Editing a nanobody against a LytTR family regulator

The target was a LytTR family transcriptional regulator from Chitinophagaceae, possibly a single domain of the full protein. The site combined two helical stretches with a short strand and nearby loops, offering aromatic, polar and charged side chains.

Target sequence: MMTTLMNEKDTKKRTRILVKKGVEYILLKLEDVVFFYTEEKLVFAIDKMKQKYVVDKNLSMLEAGLDNTVFFRANRKYIVNINFVKGYKPYQKVKLIVDMTLPDLNHSIIVSQETAPYFRKWIAEM

The binder was a 113-residue nanobody, numbered here sequentially along its chain and not by an antibody convention.

Starting sequence: QVQLVESGGGLVQPGRSLRLSCAASGYNFGNLIIAWYRQAPGKQRELVASIFGGSLTNYADSVKGRFTISRDNGKNTVYLQMNSLKPEDTAVYYCNVMFSDYWGQGTQVTVSS

Computed backbone of the complex, before any changes:
């Protein structure tokens, strides 16, 4: 068994993601992505300048490739970036609502009952 | 599409143990929340256990202390160790990425005296 060779760590992290705005393909810095979300079978990214881009991956494929110390799957519709999370509070007893650092995003990001316990632990370990 | 394959089910007597395996081929799921669900005939599918990252786990009350979920990222595999099995644990067991709508065939666990 060549466990040592097989366990060589790949510490390189993806730093950009290919997105689309209109007909253009753009390499968007992941550190600038506030959240990803799905709407009407499309996946979008919102950046720190509140620009909206189309992403040609579903949220599960995105999640698999993202750094999970930075990005968290809040529910079926949203993946959020911790660096734009201000805090959270209880919502409808078993859920959480996320307070974002950026104002006027016009999105309500709810952490679902299924993921709320993990969100609390994820925030606490930051 | 993300697909996982369940294995390790069988027919066992009450009080015995089984270990279920959940493996992916060709795709690393180490960053995902992986969960075991079960569905008995005529009942809805229910969450049994889930794991996020290396050590963050959650269990249904009915299995706490008896079942243990674990992950081996080197083998891209998630396990469910099921101890002290009861007839009430009889079900088809599924593993899946949380929020996925695509389900495999599952693996049958039958606990009968």
């Amino acid at each position: 068994m060549m466990t040592t060779l097989m366990n060589e760590k790949d510490t390189k992290k993806r730093t950009r993601i290919l997105v689309k705005k209109g007909v253009e393909y753009i390499l968007l810095k992941l550190e600038d992505v506030v959240f990803f979300y799905t709407e009407e079978k499309l996946v979008f990214a919102i950046d720190k300048m509140k620009q909206k881009y189309v992403v040609d991956k579903n949220l599960s494929m995105l999640e698999a490739g993202l750094d999970n110390t930075v990005f968290f799957r809040a529910n079926r519709k949203y993946i959020v970036n911790i660096n734009f999370v201000k805090g959270y509070k209880p919502y409808q007893k078993v859920k959480l609502i996320v307070d974002m650092t950026l104002p006027d995003l016009n999105h309500s990001i709810i952490v679902s009952q299924e993921t709320a316990p993990y969100f609390r632990k994820w925030i606490a370990e930051m | 599409q993300v697909q996982l394959v369940e294995s390790g089910g069988g027919l066992v007597q009450p009080g015995r143990s089984l270990r279920l395996s959940c493996a992916a081929s060709g795709y690393n799921f180490g960053n995902l929340i992986i969960a075991w669900y079960r569905q008995a005939p005529g009942k809805q599918r229910e969450l049994v256990a889930s794991i996020f990252g290396g050590s963050l786990t959650n269990y249904a009350d009915s299995v706490k202390g008896r079942f243990t979920i674990s992950r081996d990222n080197g083998k891209n595999t998630v396990y469910l160790q099921m101890n002290s099995l009861k007839p009430e644990d009889t079900a088809v067991y599924y593993c899946n990425v949380m929020f996925s709508d695509y389900w495999g065939q599952g693996t049958q666990v039958t606990v009968s005296s």

All structures and binding outcomes below were predicted by computation, and none was measured.

In the starting model, the binder's CDR1 lay along target Glu63, Ala64, Leu66 and Asn68. CDR2 gathered around the helical Tyr118, and CDR3 reached Arg73, Asn75, Arg76, Glu114 and Thr115. Each round edited the parent sequence, meaning the best design so far, and was compared with it.

Round 1 tried L56Y/F99D, which came out far behind in the prediction. In the binder, Leu56 of CDR2 had rested against target Tyr118 and Lys121. Phe99 of CDR3 had lain against target Arg73, Asn75, Arg76 and Thr115, with its backbone hydrogen-bonded to Arg76. The variant could not be placed reliably on the target, and this round alone could not separate the bulkier residue at 56 from the lost ring at 99.

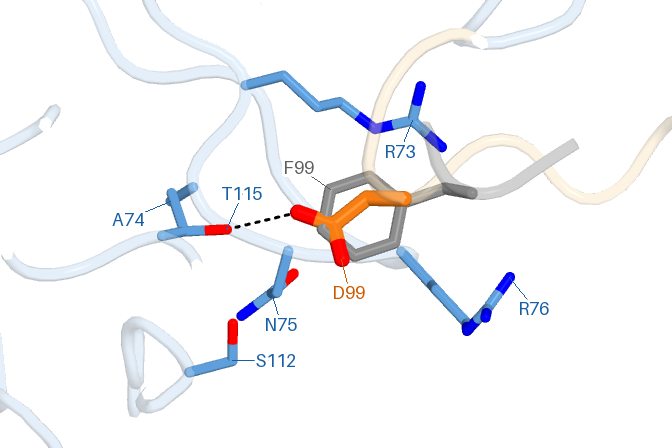
The F99D edit beside target Arg73, Asn75, Arg76 and Thr115, with the old side chain gray, the new one orange and target residues blue. Here and below, any dashes link polar atoms that lie close in one sampled model; the text counts only contacts that most of the models share.

Round 2 made S50T, and the prediction put it behind the parent sequence. The binder's Ser50, in CDR2, had sat against target Tyr118 and hydrogen-bonded to it through both backbone and side chain. Thr50 kept no consistent contact with the target. Threonine retains a hydroxyl, so its extra methyl group may have disturbed a close fit.

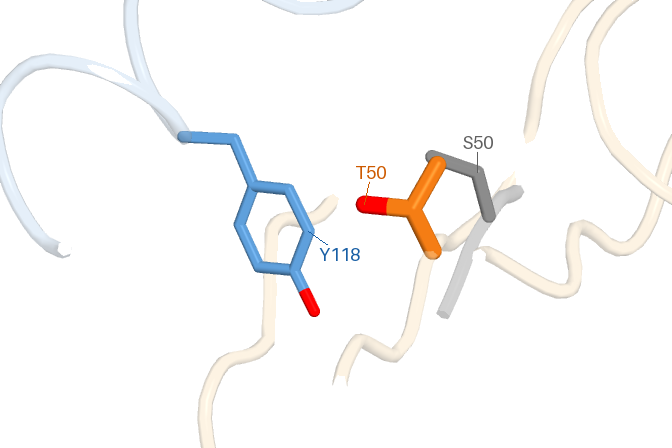
The S50T edit next to target Tyr118.

In round 3, S50L fell far behind in the prediction. The serine's hydrogen bonds to target Tyr118 gave way to a model with no dependable binding position. Leucine has no hydroxyl and needs much more room, and either difference could have mattered.

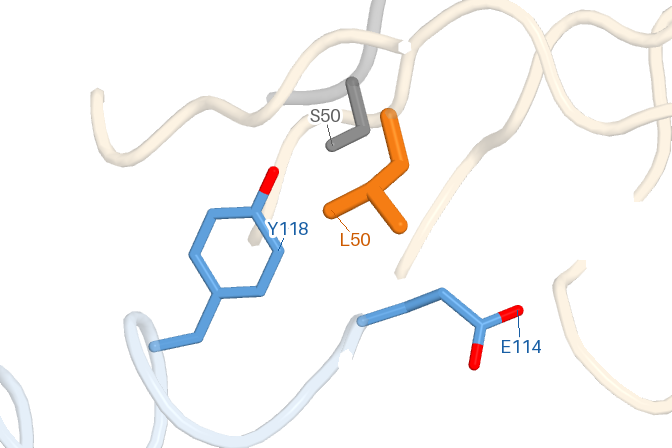
The S50L edit with target Glu114 and Tyr118.

Round 4 combined Y27R/S50R, and its predicted binding trailed the parent sequence by a wide margin. The binder's Tyr27, in CDR1, had leaned on target Ala64, while Ser50 had engaged Tyr118. With a long, charged side chain at both positions, the nanobody's placement became uncertain. Neither edit could be singled out from this result.

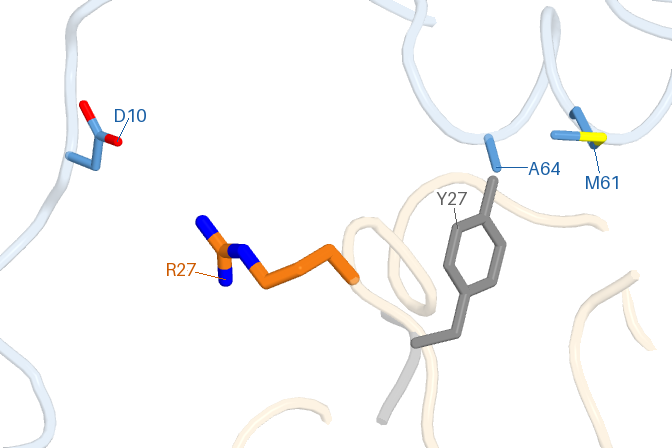
The Y27R edit, laid onto the earlier design's pose, with target Asp10, Met61 and Ala64.

Round 5 tested S50R alone, which also came out far behind in the prediction. Again no trustworthy pose replaced the contacts between serine and target Tyr118. Arginine can donate hydrogen bonds, but it was probably too long for this spot. This edit was enough to account for the previous round, leaving the effect of Y27R unknown.

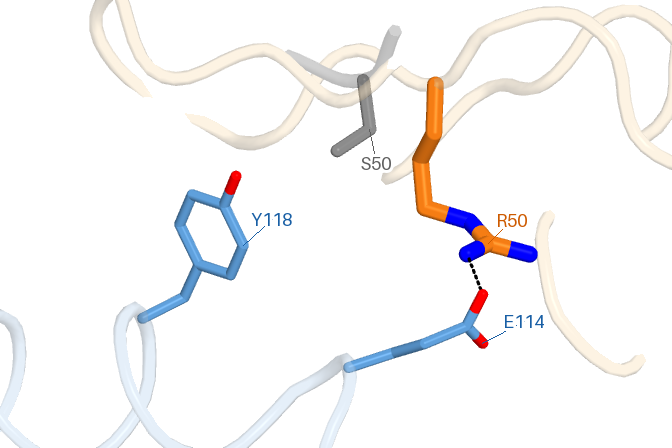
The S50R edit with target Glu114 and Tyr118.

In round 6, the prediction placed D101T far behind. Asp101, in the binder's CDR3, had formed a salt bridge with target Arg76. Neutral threonine cannot supply that charge pairing, and the variant had no convincing docked position. The acid therefore seemed important to this parent sequence.

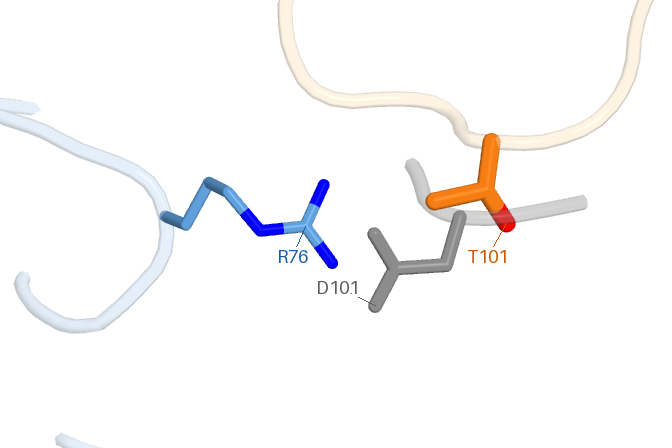
The D101T edit beside target Arg76.

Round 7 made S50A, and it finished well behind the parent sequence, a large predicted loss. Alanine removed the hydroxyl that had bonded to target Tyr118, and the model no longer settled on a pose. Because alanine is smaller than serine, crowding could not explain every result here. Together with threonine, leucine and arginine, it suggested that binder position 50 needed both a hydroxyl and very little bulk.

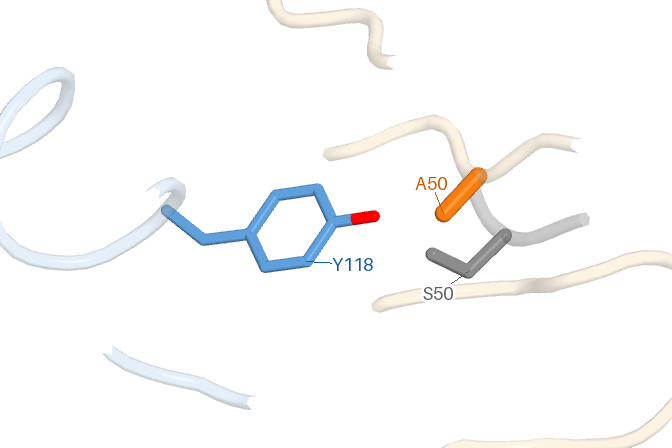
The S50A edit next to target Tyr118.

Round 8 isolated F99D, which landed far behind in the prediction. The binder's phenylalanine had spread across target Arg73, Asn75, Arg76 and Thr115, whereas the aspartate variant could not be positioned with confidence. An acid might look suitable beside arginines, but the broad face of a ring apparently mattered more. This edit could account for round 1 without any contribution from L56Y.

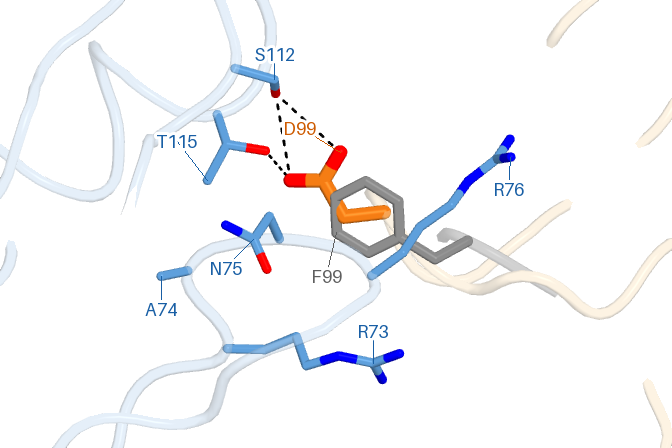
The F99D edit among target Arg73, Asn75, Arg76 and Thr115.

Round 9 paired L56M/F99Y and came out ahead in the prediction. The binder's Met56 touched target Tyr118 and Lys121, as leucine had. Tyr99 kept the ring's contacts and added a hydrogen bond to target Thr115, while its backbone now bonded to Arg73 in place of Arg76. Binder Ile33 also gained contact with Thr115. A ring carrying a hydroxyl plausibly suited this polar patch, although the gain belonged to the pair, since neither edit was tried alone. Both were carried into the new parent sequence.

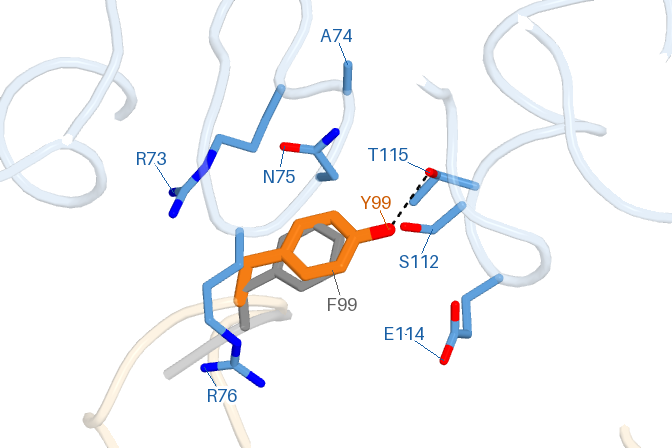
The F99Y edit among target Arg73, Asn75, Arg76, Ser112 and Thr115.

With I51F/N58R in round 10, the design dropped far behind in the prediction. In the binder's CDR2, Ile51 had only grazed target Tyr118, and Asn58 had hydrogen-bonded to it through the backbone. The variant's pose was unreliable. A backbone bond can in principle survive a side-chain swap, so the larger residues may have distorted the loop, but their effects could not be separated.

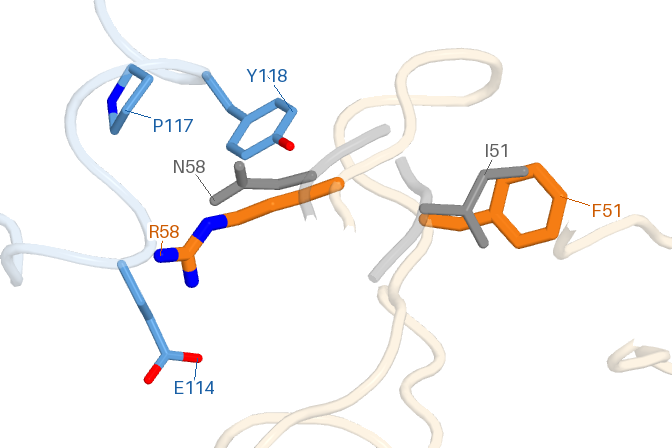
The I51F/N58R edits with target Glu114, Pro117 and Tyr118.

Round 11 introduced L32P, and the prediction put it ahead. Leu32, in the binder's CDR1, had touched target Glu63 and Ala64, and Pro32 kept only Glu63. Elsewhere, binder Asn31 gained close contact with Ala64, and binder Tyr27 and Tyr102 reached target Ser60. Proline is compact and restricts the backbone, so it may have helped neighbouring residues settle against the helix. The edit joined the parent sequence.

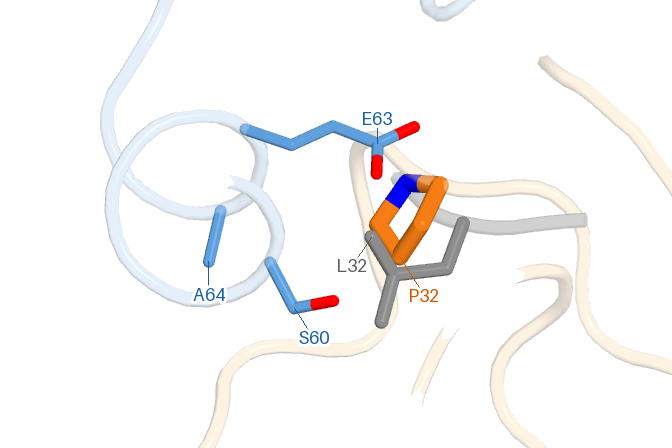
The L32P edit with target Ser60, Glu63 and Ala64.

In round 12, S50E/F52L came out a long way behind in the prediction. Binder Ser50 had still been bonded to target Tyr118, and Phe52 of CDR2 had nestled among target Phe72, Tyr118 and Trp122. No credible pose remained. Glutamate broke with the apparent need for a small residue at 50, and leucine removed a ring from an aromatic cluster. Either might have been responsible.

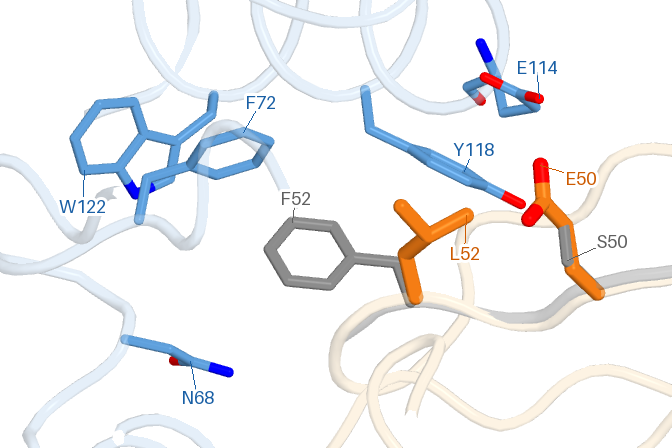
The S50E/F52L edits, laid onto the earlier design's pose, with target Phe72, Tyr118 and Trp122.

Round 13 tried M56L/Y99R, which the prediction left far behind the parent sequence. The first edit restored the binder's original leucine where Met56 had met target Tyr118 and Lys121. The second removed a tyrosine that by now hydrogen-bonded to both Ser112 and Thr115 of the target while lying against Arg73, Asn75 and Arg76. The variant had no well-defined placement. Since leucine had been accommodated at the start, arginine was the likelier cause.

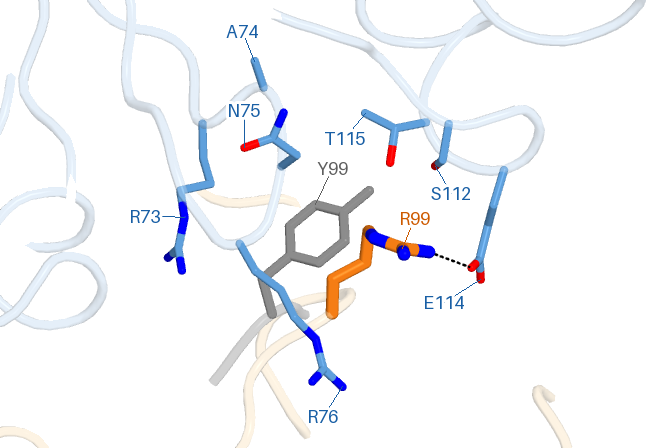
The Y99R edit with target Arg73, Asn75, Arg76, Ser112 and Thr115.

Round 14 made Y99R alone, and it too was far behind in the prediction. Even with binder Met56 retained, the tyrosine's contacts gave way to an uncertain pose. Positive charge beside target Arg73 and Arg76 may have been unfavorable, but aspartate had also fared badly here. The simplest reading covering both was that binder position 99 needed an aromatic ring.

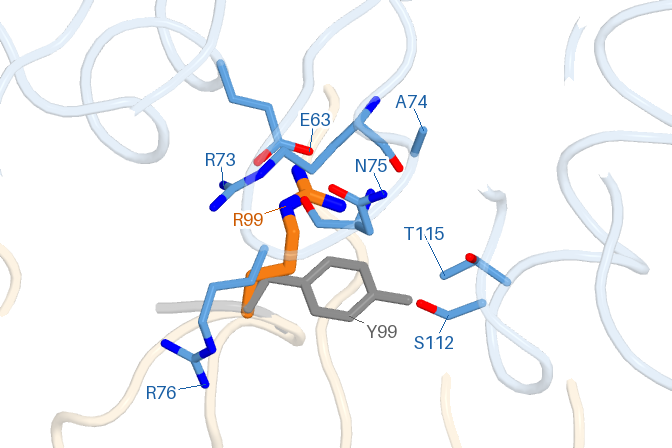
The Y99R edit, laid onto the earlier design's pose, with target Arg73, Asn75, Arg76, Ser112 and Thr115.

In round 15, T57A came out about level with the parent sequence in the prediction. Thr57, in the binder's CDR2, had made only marginal contact with target Tyr118, as did Ala57, while binder Asn58 gained some packing against that tyrosine. The threonine's hydroxyl and branch seemed dispensable, but the edit offered no advantage and was not kept.

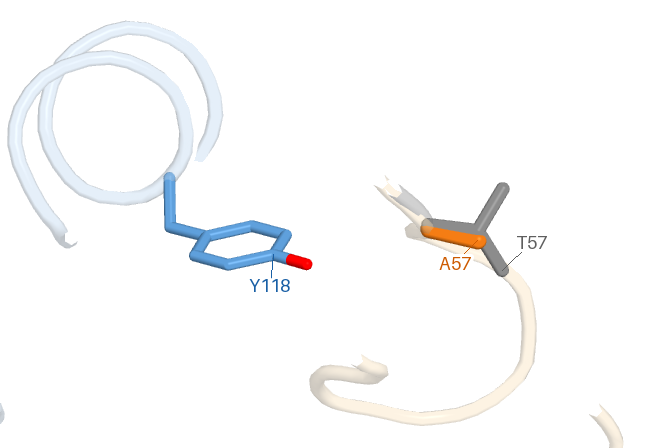
The T57A edit near target Tyr118.

Round 16 tried T57L, which ended far behind in the prediction. Like threonine, Leu57 scarcely met target Tyr118, and the changes appeared elsewhere. Binder Met56 gained target Pro117, and the backbone of binder Tyr99 bonded to Arg76. In CDR1, however, Tyr27 lost target Ser60 and Met61, and Asn31 lost its packing against Ala64. Given that alanine was tolerated, the larger leucine may have shifted the nanobody at CDR1's expense.

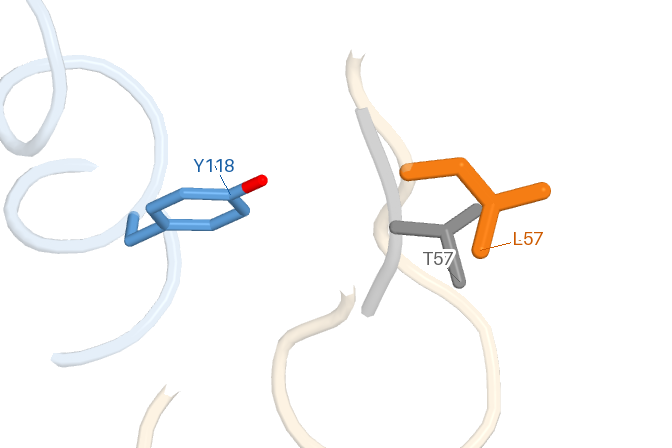
The T57L edit near target Tyr118.

For I33E in round 17, the predicted result was far behind the parent sequence. Ile33, in the binder's CDR1, had supplied a nonpolar surface against target Thr115 and Tyr118. With glutamate, the complex could not be modelled convincingly. Burying a charge there, close to the target's own Glu114, was probably costly.

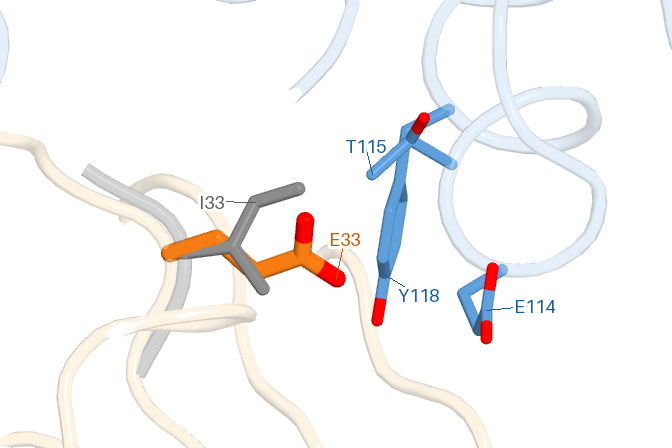
The I33E edit, laid onto the earlier design's pose, with target Glu114, Thr115 and Tyr118.

Round 18 made G30T, which moved ahead in the prediction. Gly30, in the binder's CDR1, had only brushed target Asn68, and Thr30 did no more, so the contacts did not explain the gain. Replacing a flexible glycine may have steadied the loop. The edit was carried into the parent sequence.

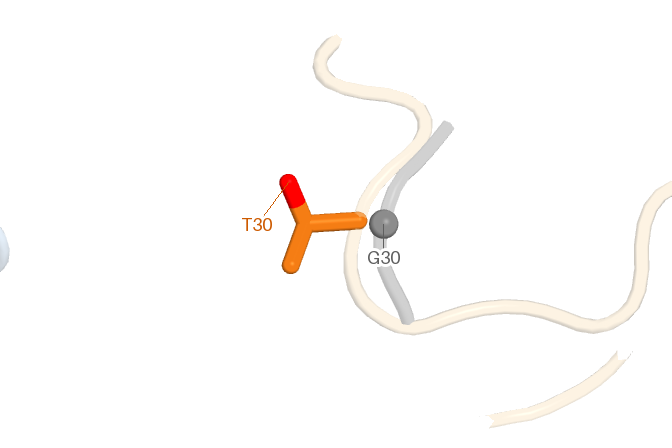
The G30T edit, with no target residue close enough to be drawn.

In round 19, N31D came out far behind in the prediction. The binder's Asn31 had hydrogen-bonded to the backbones of target Ala64 and Leu66, rested against Ala64 and Asn68, and bonded to Asn68 through its own backbone. Asp31 kept only that last bond. Aspartate has nearly the same shape but lacks the amide's hydrogen-bond donor, so it probably could not satisfy the carbonyl groups at the end of the target helix.

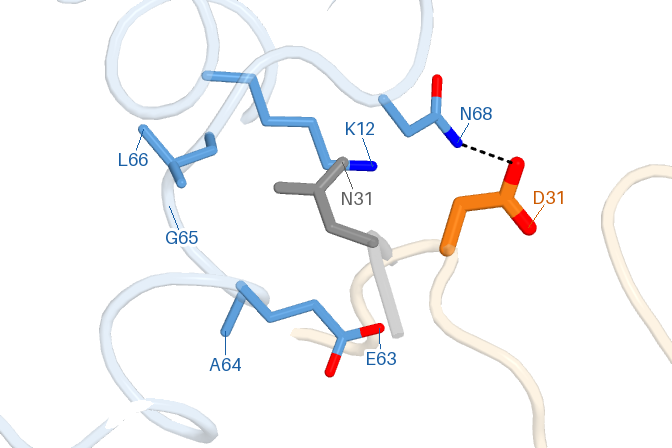
The N31D edit with target Ala64, Leu66 and Asn68.

The best design overall was the one from round 18, carrying G30T/L32P/L56M/F99Y. It came out far ahead of the starting sequence in the prediction, and its interface was modelled with confidence.

Final sequence: QVQLVESGGGLVQPGRSLRLSCAASGYNFTNPIIAWYRQAPGKQRELVASIFGGSMTNYADSVKGRFTISRDNGKNTVYLQMNSLKPEDTAVYYCNVMYSDYWGQGTQVTVSS

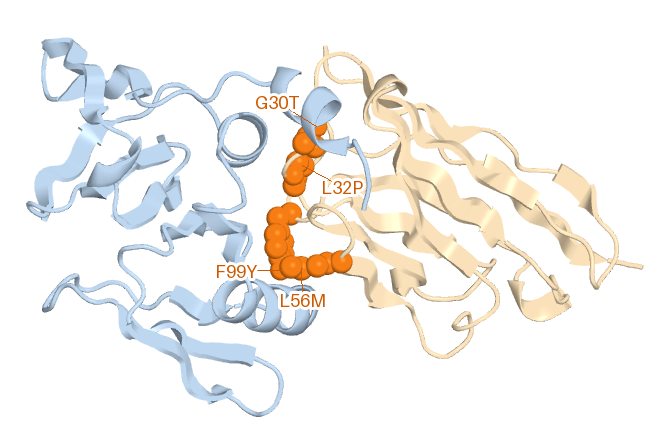
The whole final complex, with the target pale blue, the binder pale orange and the side chains that differ from the start as orange spheres.

Against this target, the predictions favored a close fit around its Tyr118. On the binder, that meant the small hydroxyl of Ser50, the nonpolar Ile33 and the backbone of Asn58. Phe52 extended this contact to target Phe72 and Trp122, and methionine or leucine at 56 bridged to Lys121, although the separate contributions of those positions were not established. Over target Arg73, Asn75 and Arg76, the models favored an aromatic ring at binder position 99, with tyrosine also bonding to Ser112 and Thr115. Along the helix from target Ser60, they favored an amide donor at binder position 31, supported by Thr30 and Pro32, with Tyr27 and Tyr102 resting on Ser60 and Met61.

The predictions argued against every replacement tried for binder Ser50, a charge of either sign at 99, an acid at 31 or 33, and a side chain as large as leucine at 57. They also favored keeping Asp101, with the caveat that it was tested only in the starting design and its salt bridge to target Arg76 was not among the final contacts.